Scientist: The target is the SseB protein N-terminal domain-containing protein from Lentzea.

Target sequence: MVKPLVTREMRERARRVPNNWLHVIDPAHDSAADVPAEAVIGRYLVDARGEISDQYVPNPRYQPREVTFENDLESVMYLVQRGYEDKQTLVDAVLAADLLLPADPAREPRRHLVMRGDTVDVFASEQARPRDWPPHWHRFRGVELAVVVDALDRPVTLLVTAQGGVQFEIPGDLLVEGLRDVITMG

Starting binder: MESLEEVLEELPEEAVSVLYIIANGMGISLEEVVDKFYRGSKTPEDKKEALEEAYELLKEVYKKEFAN

Predicted structure:
Amino acid sequence: MVKPLVTREMRERARRVPNNWLHVIDPAHDSAADVPAEAVIGRYLVDARGEISDQYVPNPRYQPREVTFENDLESVMYLVQRGYEDKQTLVDAVLAADLLLPADPAREPRRHLVMRGDTVDVFASEQARPRDWPPHWHRFRGVELAVVVDALDRPVTLLVTAQGGVQFEIPGDLLVEGLRDVITMG
Amino acid sequence: MESLEEVLEELPEEAVSVLYIIANGMGISLEEVVDKFYRGSKTPEDKKEALEEAYELLKEVYKKEFAN
């Protein structure tokens, strides 16, 4: 029922197939030229401009492969990517997670956020980190990061990366909204 | 009067995490956070308001810390 979340990579691929279908491929399958029918999660209709439309058709032959996850956040990200969980579940998983964020060694030991414009890079596990990245990292609980984002009072987008290259953009205000819901629960 | 352990058991895990974050950010113990902002409140609504007040104080601390 839930449609897979549309990613930047999917939008890039869609632009190459106007007036056709974008097939959503399970990333746990090899990216070889011959994609078996059971690896296709579903398909989106792409319009004449190369933009993904609201028309999504799930593939009844889809068979997910077993995947080993390092933590609950990565398992949720996998499920969201395949349309088994929704964006709210993703936000809740981020709030509950231990996150890795880049650190600027010139600013250490002072705590800080490294931002690229309005984007904060967030990694779900050690395995999700770029291999050539410097060894300077902050650890944040997701709820702590949400407090920081709320305190900045400016636009923030989290780019959350899991191992295998799965990425989602989460608006900062959605993360803060999720945190405030936790605070007000009685 | 509720013990610290009783207070923590009443709350969702995420709310307990927020209390720890508040304690750490303000440089006080978790029991001090509970005493200052949670104990003595007579109703569930008063306890929620106290937690919200503590959260807003933490935001001010973090605003200064992360201001760059």

Colleague: Every structure and every change in binding here is a prediction, not a measurement.

Scientist: What is your verdict on the binder substitution K48R: a help, a hindrance, or neither?

Colleague: Neither, by the prediction. Lysine and arginine both rest against target T184, so one long, positive side chain seems to stand in for the other. The starting binder remains our baseline, the design to beat.

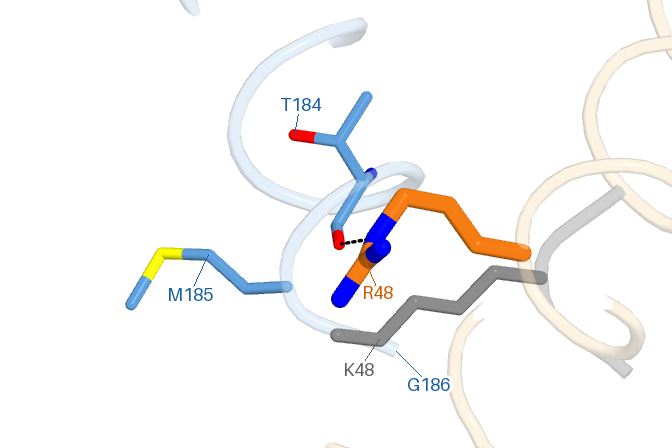
K48R beside target T184, M185 and G186, with the old side chain gray, the new one orange and target residues blue. The close-ups each come from a single predicted structure, whose polar contacts are dashed; the discussion ignores those that don't recur across predictions.

Scientist: Does Y55M make the binder less effective?

Colleague: Yes, it is predicted to bind less well, so Y55 stays. From the binder's fourth helix, this tyrosine lies against target V147, D150, L179, R180 and I183 and hydrogen-bonds to D150. The mutant has no reliable modelled pose, but methionine has neither the ring nor the hydroxyl, which may explain the loss.

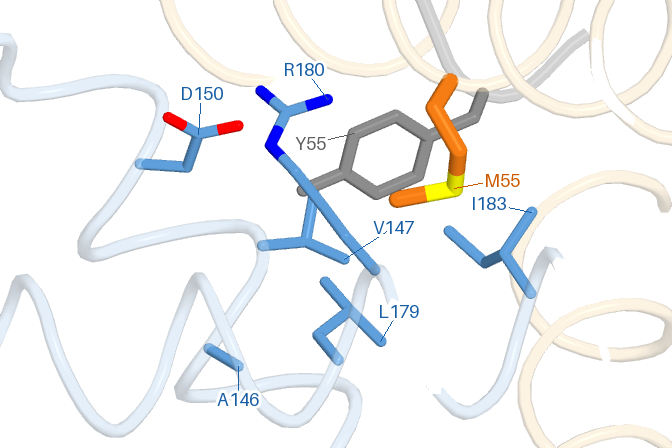
Y55M among target V147, D150, L179, R180 and I183.

Scientist: Characterise the outcome of E14P together with Y55G.

Colleague: Greatly impaired binding is predicted, and neither is kept. In the baseline, E14 on the second helix touches target V182; the mutant cannot be placed with confidence. Glycine removes the whole tyrosine side chain, and both glycine and proline can destabilise helices, so either substitution could contribute.

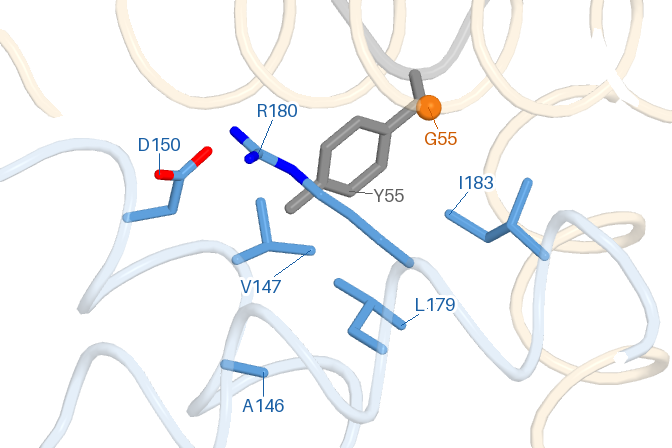
Y55G with target V147, D150, L179, R180 and I183.

Scientist: Does G25E improve recognition of the target?

Colleague: Yes, predicted recognition improves greatly. G25, in the binder's second helix, has no steady contact with the target, whereas glutamate forms a salt bridge with target R111. Binder E14 also picks up target L179. The new charge sits near the target's negative E144, but the bridge apparently outweighs any repulsion. This mutant becomes the baseline.

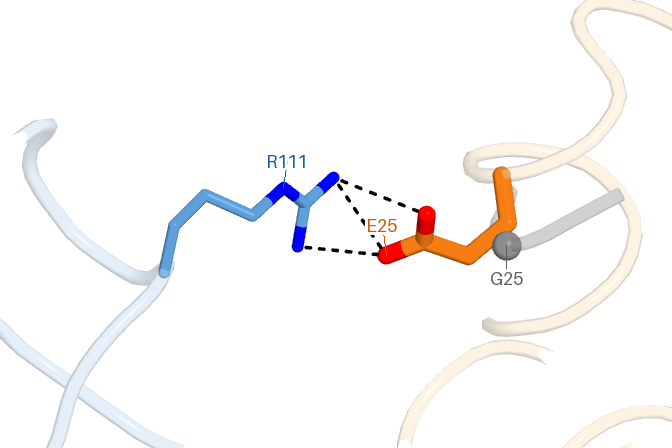
G25E and target R111.

Scientist: Tell me whether the Y55F mutant gains or loses affinity.

Colleague: It loses predicted affinity, so tyrosine stays. Phenylalanine still meets target V147, D150, L179 and R180, and adds I183 relative to this baseline, but cannot hydrogen-bond to D150. Binder Y62 also loses its hydrogen bond to target E144. With the ring's packing preserved, the result suggests that the hydroxyl of Y55 matters.

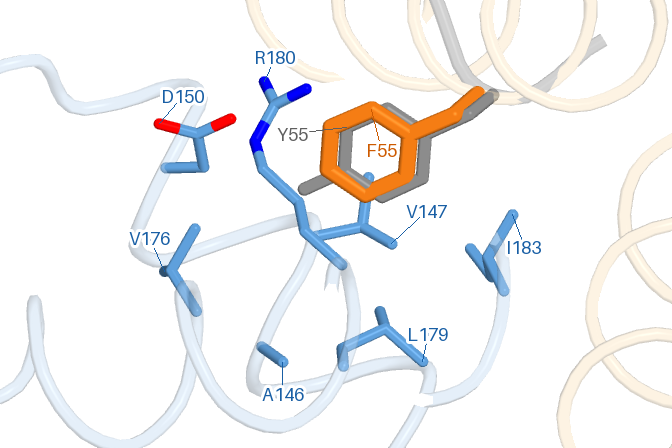
Y55F amid target V147, D150, L179, R180 and I183.

Scientist: Could E14Q boost binding?

Colleague: No, binding is expected to stay level, and E14 is retained. Glutamine touches target V143, L179 and V182 just as glutamate does, so the charge seems dispensable. Two hydrogen bonds disappear at no evident cost: binder Y62 to target E144, and a backbone bond between binder N68 and target R107.

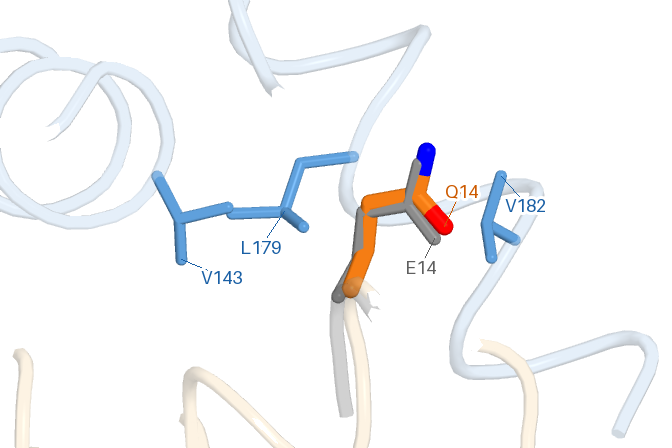
E14Q next to target V143, L179 and V182.

Scientist: Is E52D with Y62A a help, a hindrance, or neither?

Colleague: A predicted hindrance, so the baseline stands. Binder position 52 only grazes target T184 with either acid. Y62, on the fourth helix, lies against target E144, V147 and V148 and hydrogen-bonds to E144, while alanine reaches only V148. That lost coverage is a plausible cause, though the pairing leaves the blame unsettled.

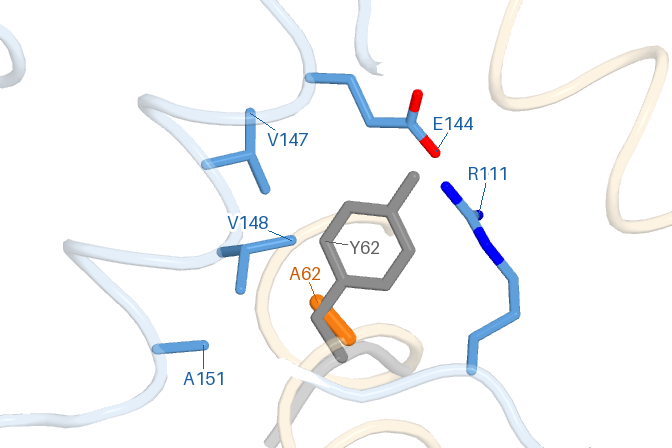
Y62A with target E144, V147 and V148.

Scientist: Does Y55E render the binder less effective?

Colleague: Yes, far less effective in the prediction, and it is dropped. No dependable pose emerges, so the reason is an inference: glutamate gives up the ring that covers target V147 and L179, and would put a negative charge beside target D150, the tyrosine's hydrogen-bond partner.

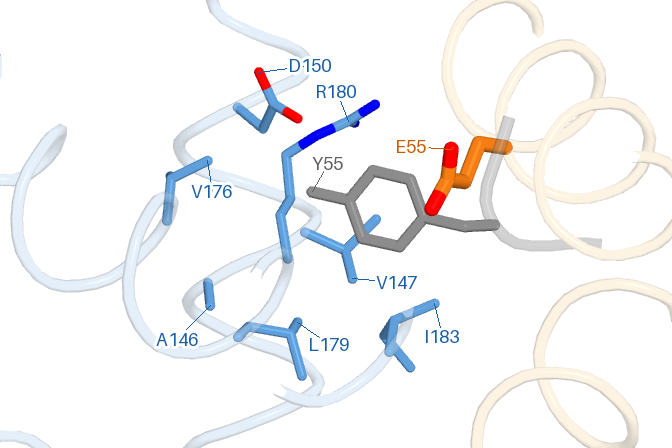
Y55E laid onto the baseline pose, with target V147, D150, L179 and R180.

Scientist: How would you characterise binding with F66Q?

Colleague: Impaired, according to the prediction, so F66 stays. Near the end of the binder's fourth helix, its ring nestles among target R111, H112, L113, F140 and V148. Glutamine keeps only R111, and binder Y62 trades target E144 for R110. A flexible polar side chain seems a poor filling for this partly hydrophobic pocket.

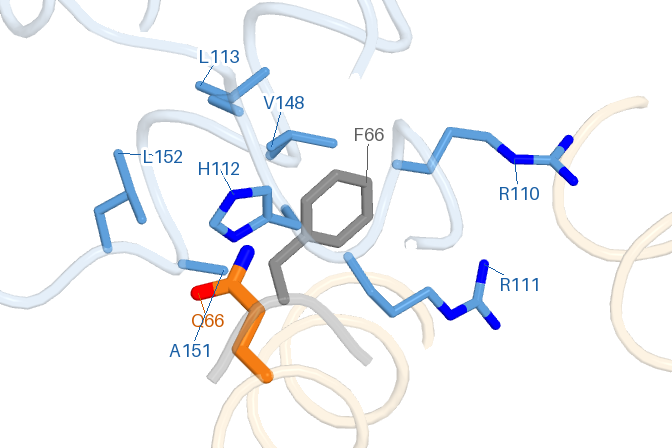
F66Q among target R111, H112, L113 and V148.

Scientist: Do K63I and F66R together confer better recognition?

Colleague: No, modelled recognition worsens sharply, and both are discarded. Isoleucine settles against target A151, which lysine only skims. Arginine touches target R111 and L152 and hydrogen-bonds to the A151 backbone, but abandons H112, L113, F140 and V148. Binder Y62 again loses its packing against target E144. The vacated pocket echoes F66Q, although K63I may share responsibility.

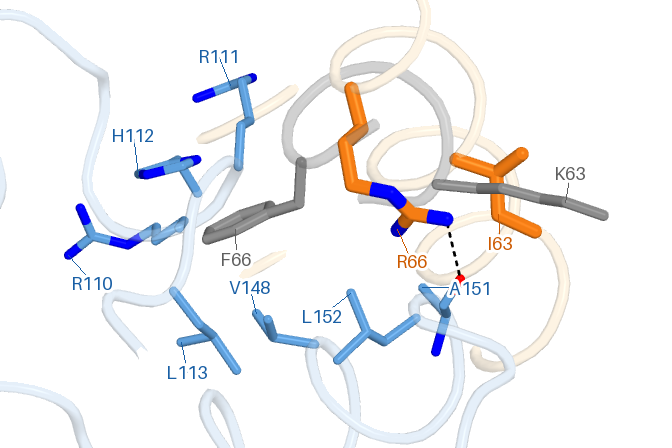
F66R and K63I with target R111, H112, L113, V148, A151 and L152.

Scientist: Does the L58F mutant gain or lose affinity?

Colleague: It loses a great deal of computed affinity, so leucine remains. Both side chains reach target V147 from the fourth helix, but contacts shift elsewhere. Binder P12, E14 and S17 lose target V182, L179 and V143 respectively, while binder E14 and Y62 find new partners. The bulkier ring probably pushes the binder out of its close fit.

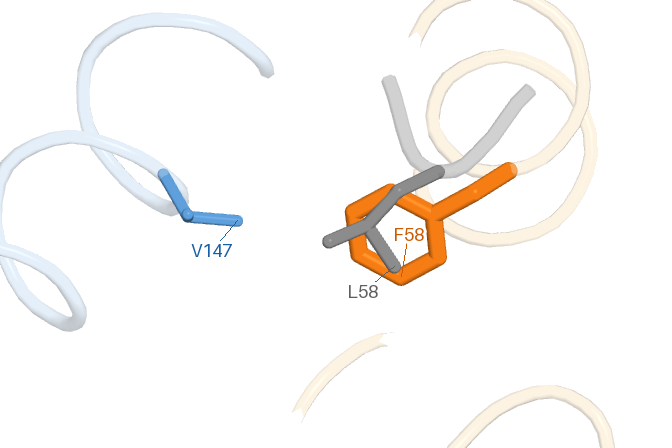
L58F at target V147, with the old binder laid onto the new pose.

Scientist: Could V18W strengthen binding?

Colleague: No, it is expected to weaken binding greatly, and valine is kept. On the second helix, V18 just brushes target V143 and I183. Tryptophan makes fuller contact with I183, but binder E14 moves from target L179 to L95 and A96, and binder Y62 and N68 lose their hydrogen bonds. There may be too little room for so large a ring.

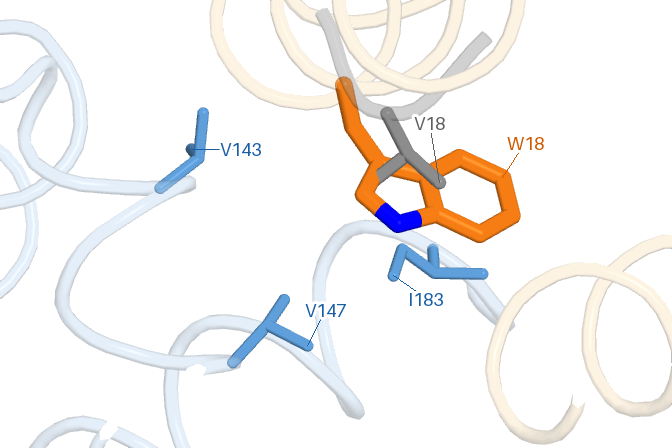
V18W near target V143, V147 and I183.

Scientist: Your verdict on A15D with K63I: help, hindrance, or neither?

Colleague: A large hindrance, as predicted, so neither carries forward. In the baseline, A15 lightly touches target I183, as K63 does target A151. The mutant's pose is too uncertain to explain the result. Aspartate beside a hydrophobic residue could be costly, but K63I appears in both this pair and the F66R pair, so it cannot be cleared.

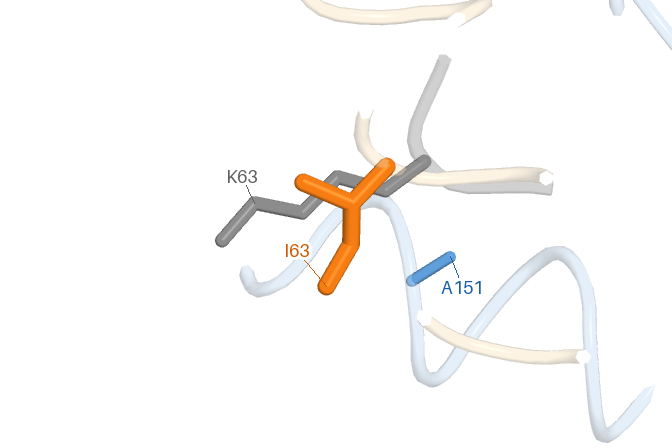
K63I beside target A151.

Scientist: Does L51K leave the binder less effective?

Colleague: Yes, its predicted binding is much weaker, and L51 stays. This fourth-helix leucine makes only glancing contact with target I183. Lysine lies against I183 and hydrogen-bonds to the backbone of target M185, yet binder E14 and S17 lose target L179 and V143. A charge at this hydrophobic spot may disturb the fit more than a new bond repays.

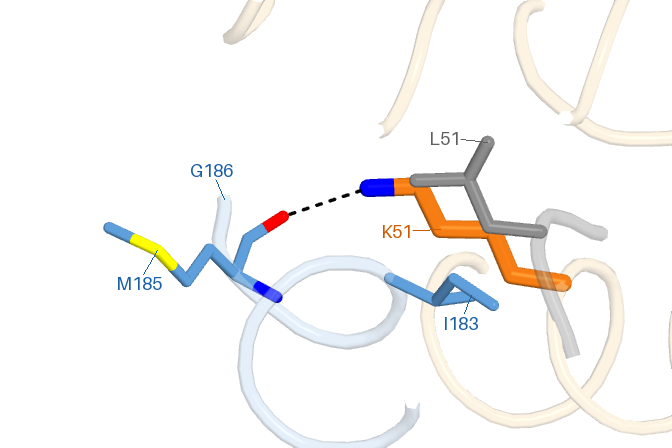
L51K with target I183, M185 and G186.

Scientist: Characterise the binding outcome of S17E.

Colleague: Improved binding is predicted. On the second helix, serine hydrogen-bonds to target R141 and touches target V143. Glutamate keeps V143, lies along R141 and forms a salt bridge with it. The longer, negative side chain probably complements that arginine better. S17E joins G25E in the baseline.

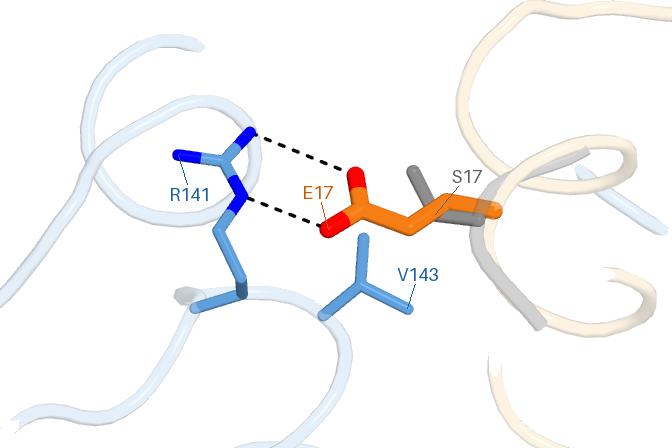
S17E beside target R141 and V143.

Scientist: Does I21F with S41A improve recognition?

Colleague: Yes, modelled recognition improves, and both enter the baseline. I21, also on the second helix, touches target E144, while phenylalanine spans E144 and R141. Binder E17 gives up its packing against R141 but keeps the salt bridge. Position 41, in a binder loop, has no steady target contact either way. The ring's broader coverage is a plausible explanation, but an indirect effect of S41A cannot be excluded.

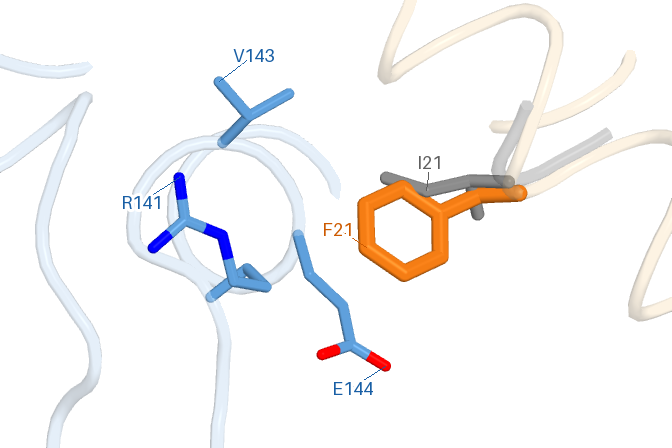
I21F with target R141, V143 and E144.

Scientist: Tell me whether M26K with K48R gains or loses affinity.

Colleague: Neither; predicted affinity is about the same, and the baseline is unchanged. Binder position 26 makes no lasting target contact as methionine or lysine. Arginine at 48 meets target T184 more fully than lysine does, without apparent benefit, in keeping with K48R alone.

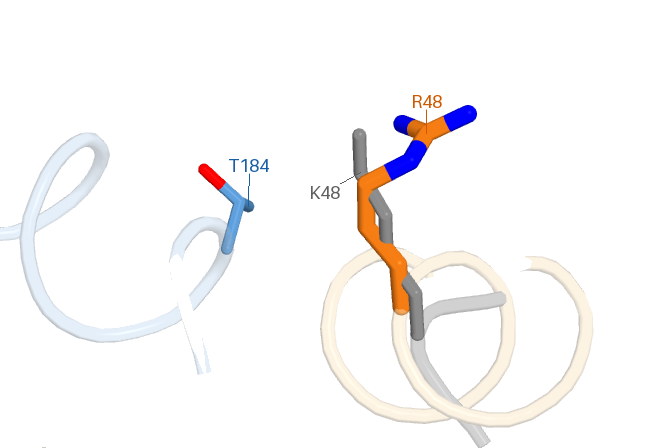
K48R next to target T184.

Scientist: Could Y62F boost binding to the target?

Colleague: No, it is expected to reduce binding greatly, so tyrosine stays. The ring keeps target V147 and V148 but exchanges E144 for R110, and binder F66 swaps target F140 for L152. Y62 shows no hydrogen bond to E144 in this baseline, so a broken bond is not an evident cause. The hydroxyl may help position the ring, but the contacts do not fully explain so large a loss.

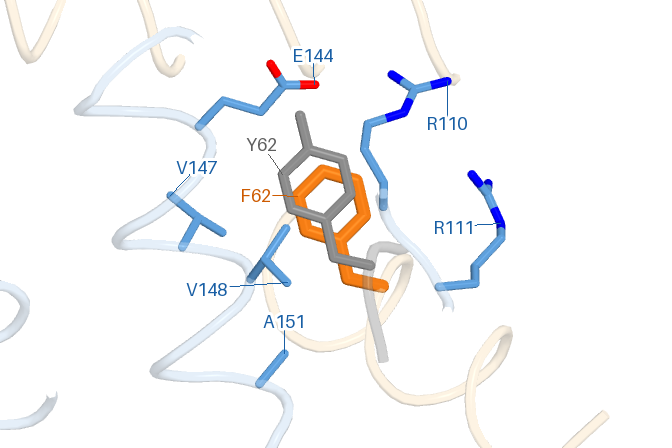
Y62F among target R110, E144, V147 and V148.

Scientist: Which design comes out best overall?

Colleague: The one carrying S17E, I21F, G25E and S41A. It is predicted to bind far better than the starting binder, and its interface is modelled with confidence.

Its sequence: MESLEEVLEELPEEAVEVLYFIANEMGISLEEVVDKFYRGAKTPEDKKEALEEAYELLKEVYKKEFAN

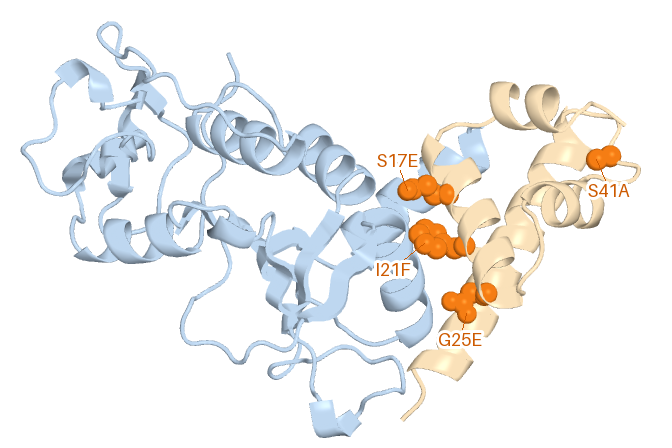
The whole final complex, with the target pale blue, the binder pale orange and the side chains that differ from the start as orange spheres.

Scientist: What does this target want from a binder?

Colleague: The predictions favor two binder helices with complementary jobs. The fourth supplies three aromatic side chains: tyrosine at 55, covering target V147, L179 and I183 and hydrogen-bonding to D150; tyrosine at 62, against target E144, V147 and V148; and phenylalanine at 66, in the pocket around target L113 and F140. Leucines at 51 and 58 complete that face. Binder E56, K59 and E65 form salt bridges with target R180, D150 and R111 respectively, though no mutant tests them.

On the second helix, the predictions favor glutamates at 25 and 17, paired with target R111 and R141. Phenylalanine at 21 also fits, with the caveat that its gain comes alongside S41A. There appears to be room for glutamine at 14, lysine at 26 and arginine at 48.

They disfavor removing either tyrosine's hydroxyl, replacing the rings at 55 and 66 with flexible or charged side chains, putting large aromatics at 18 or 58, and placing lysine at 51. A new local contact seems worth little when it unsettles the rest of the interface.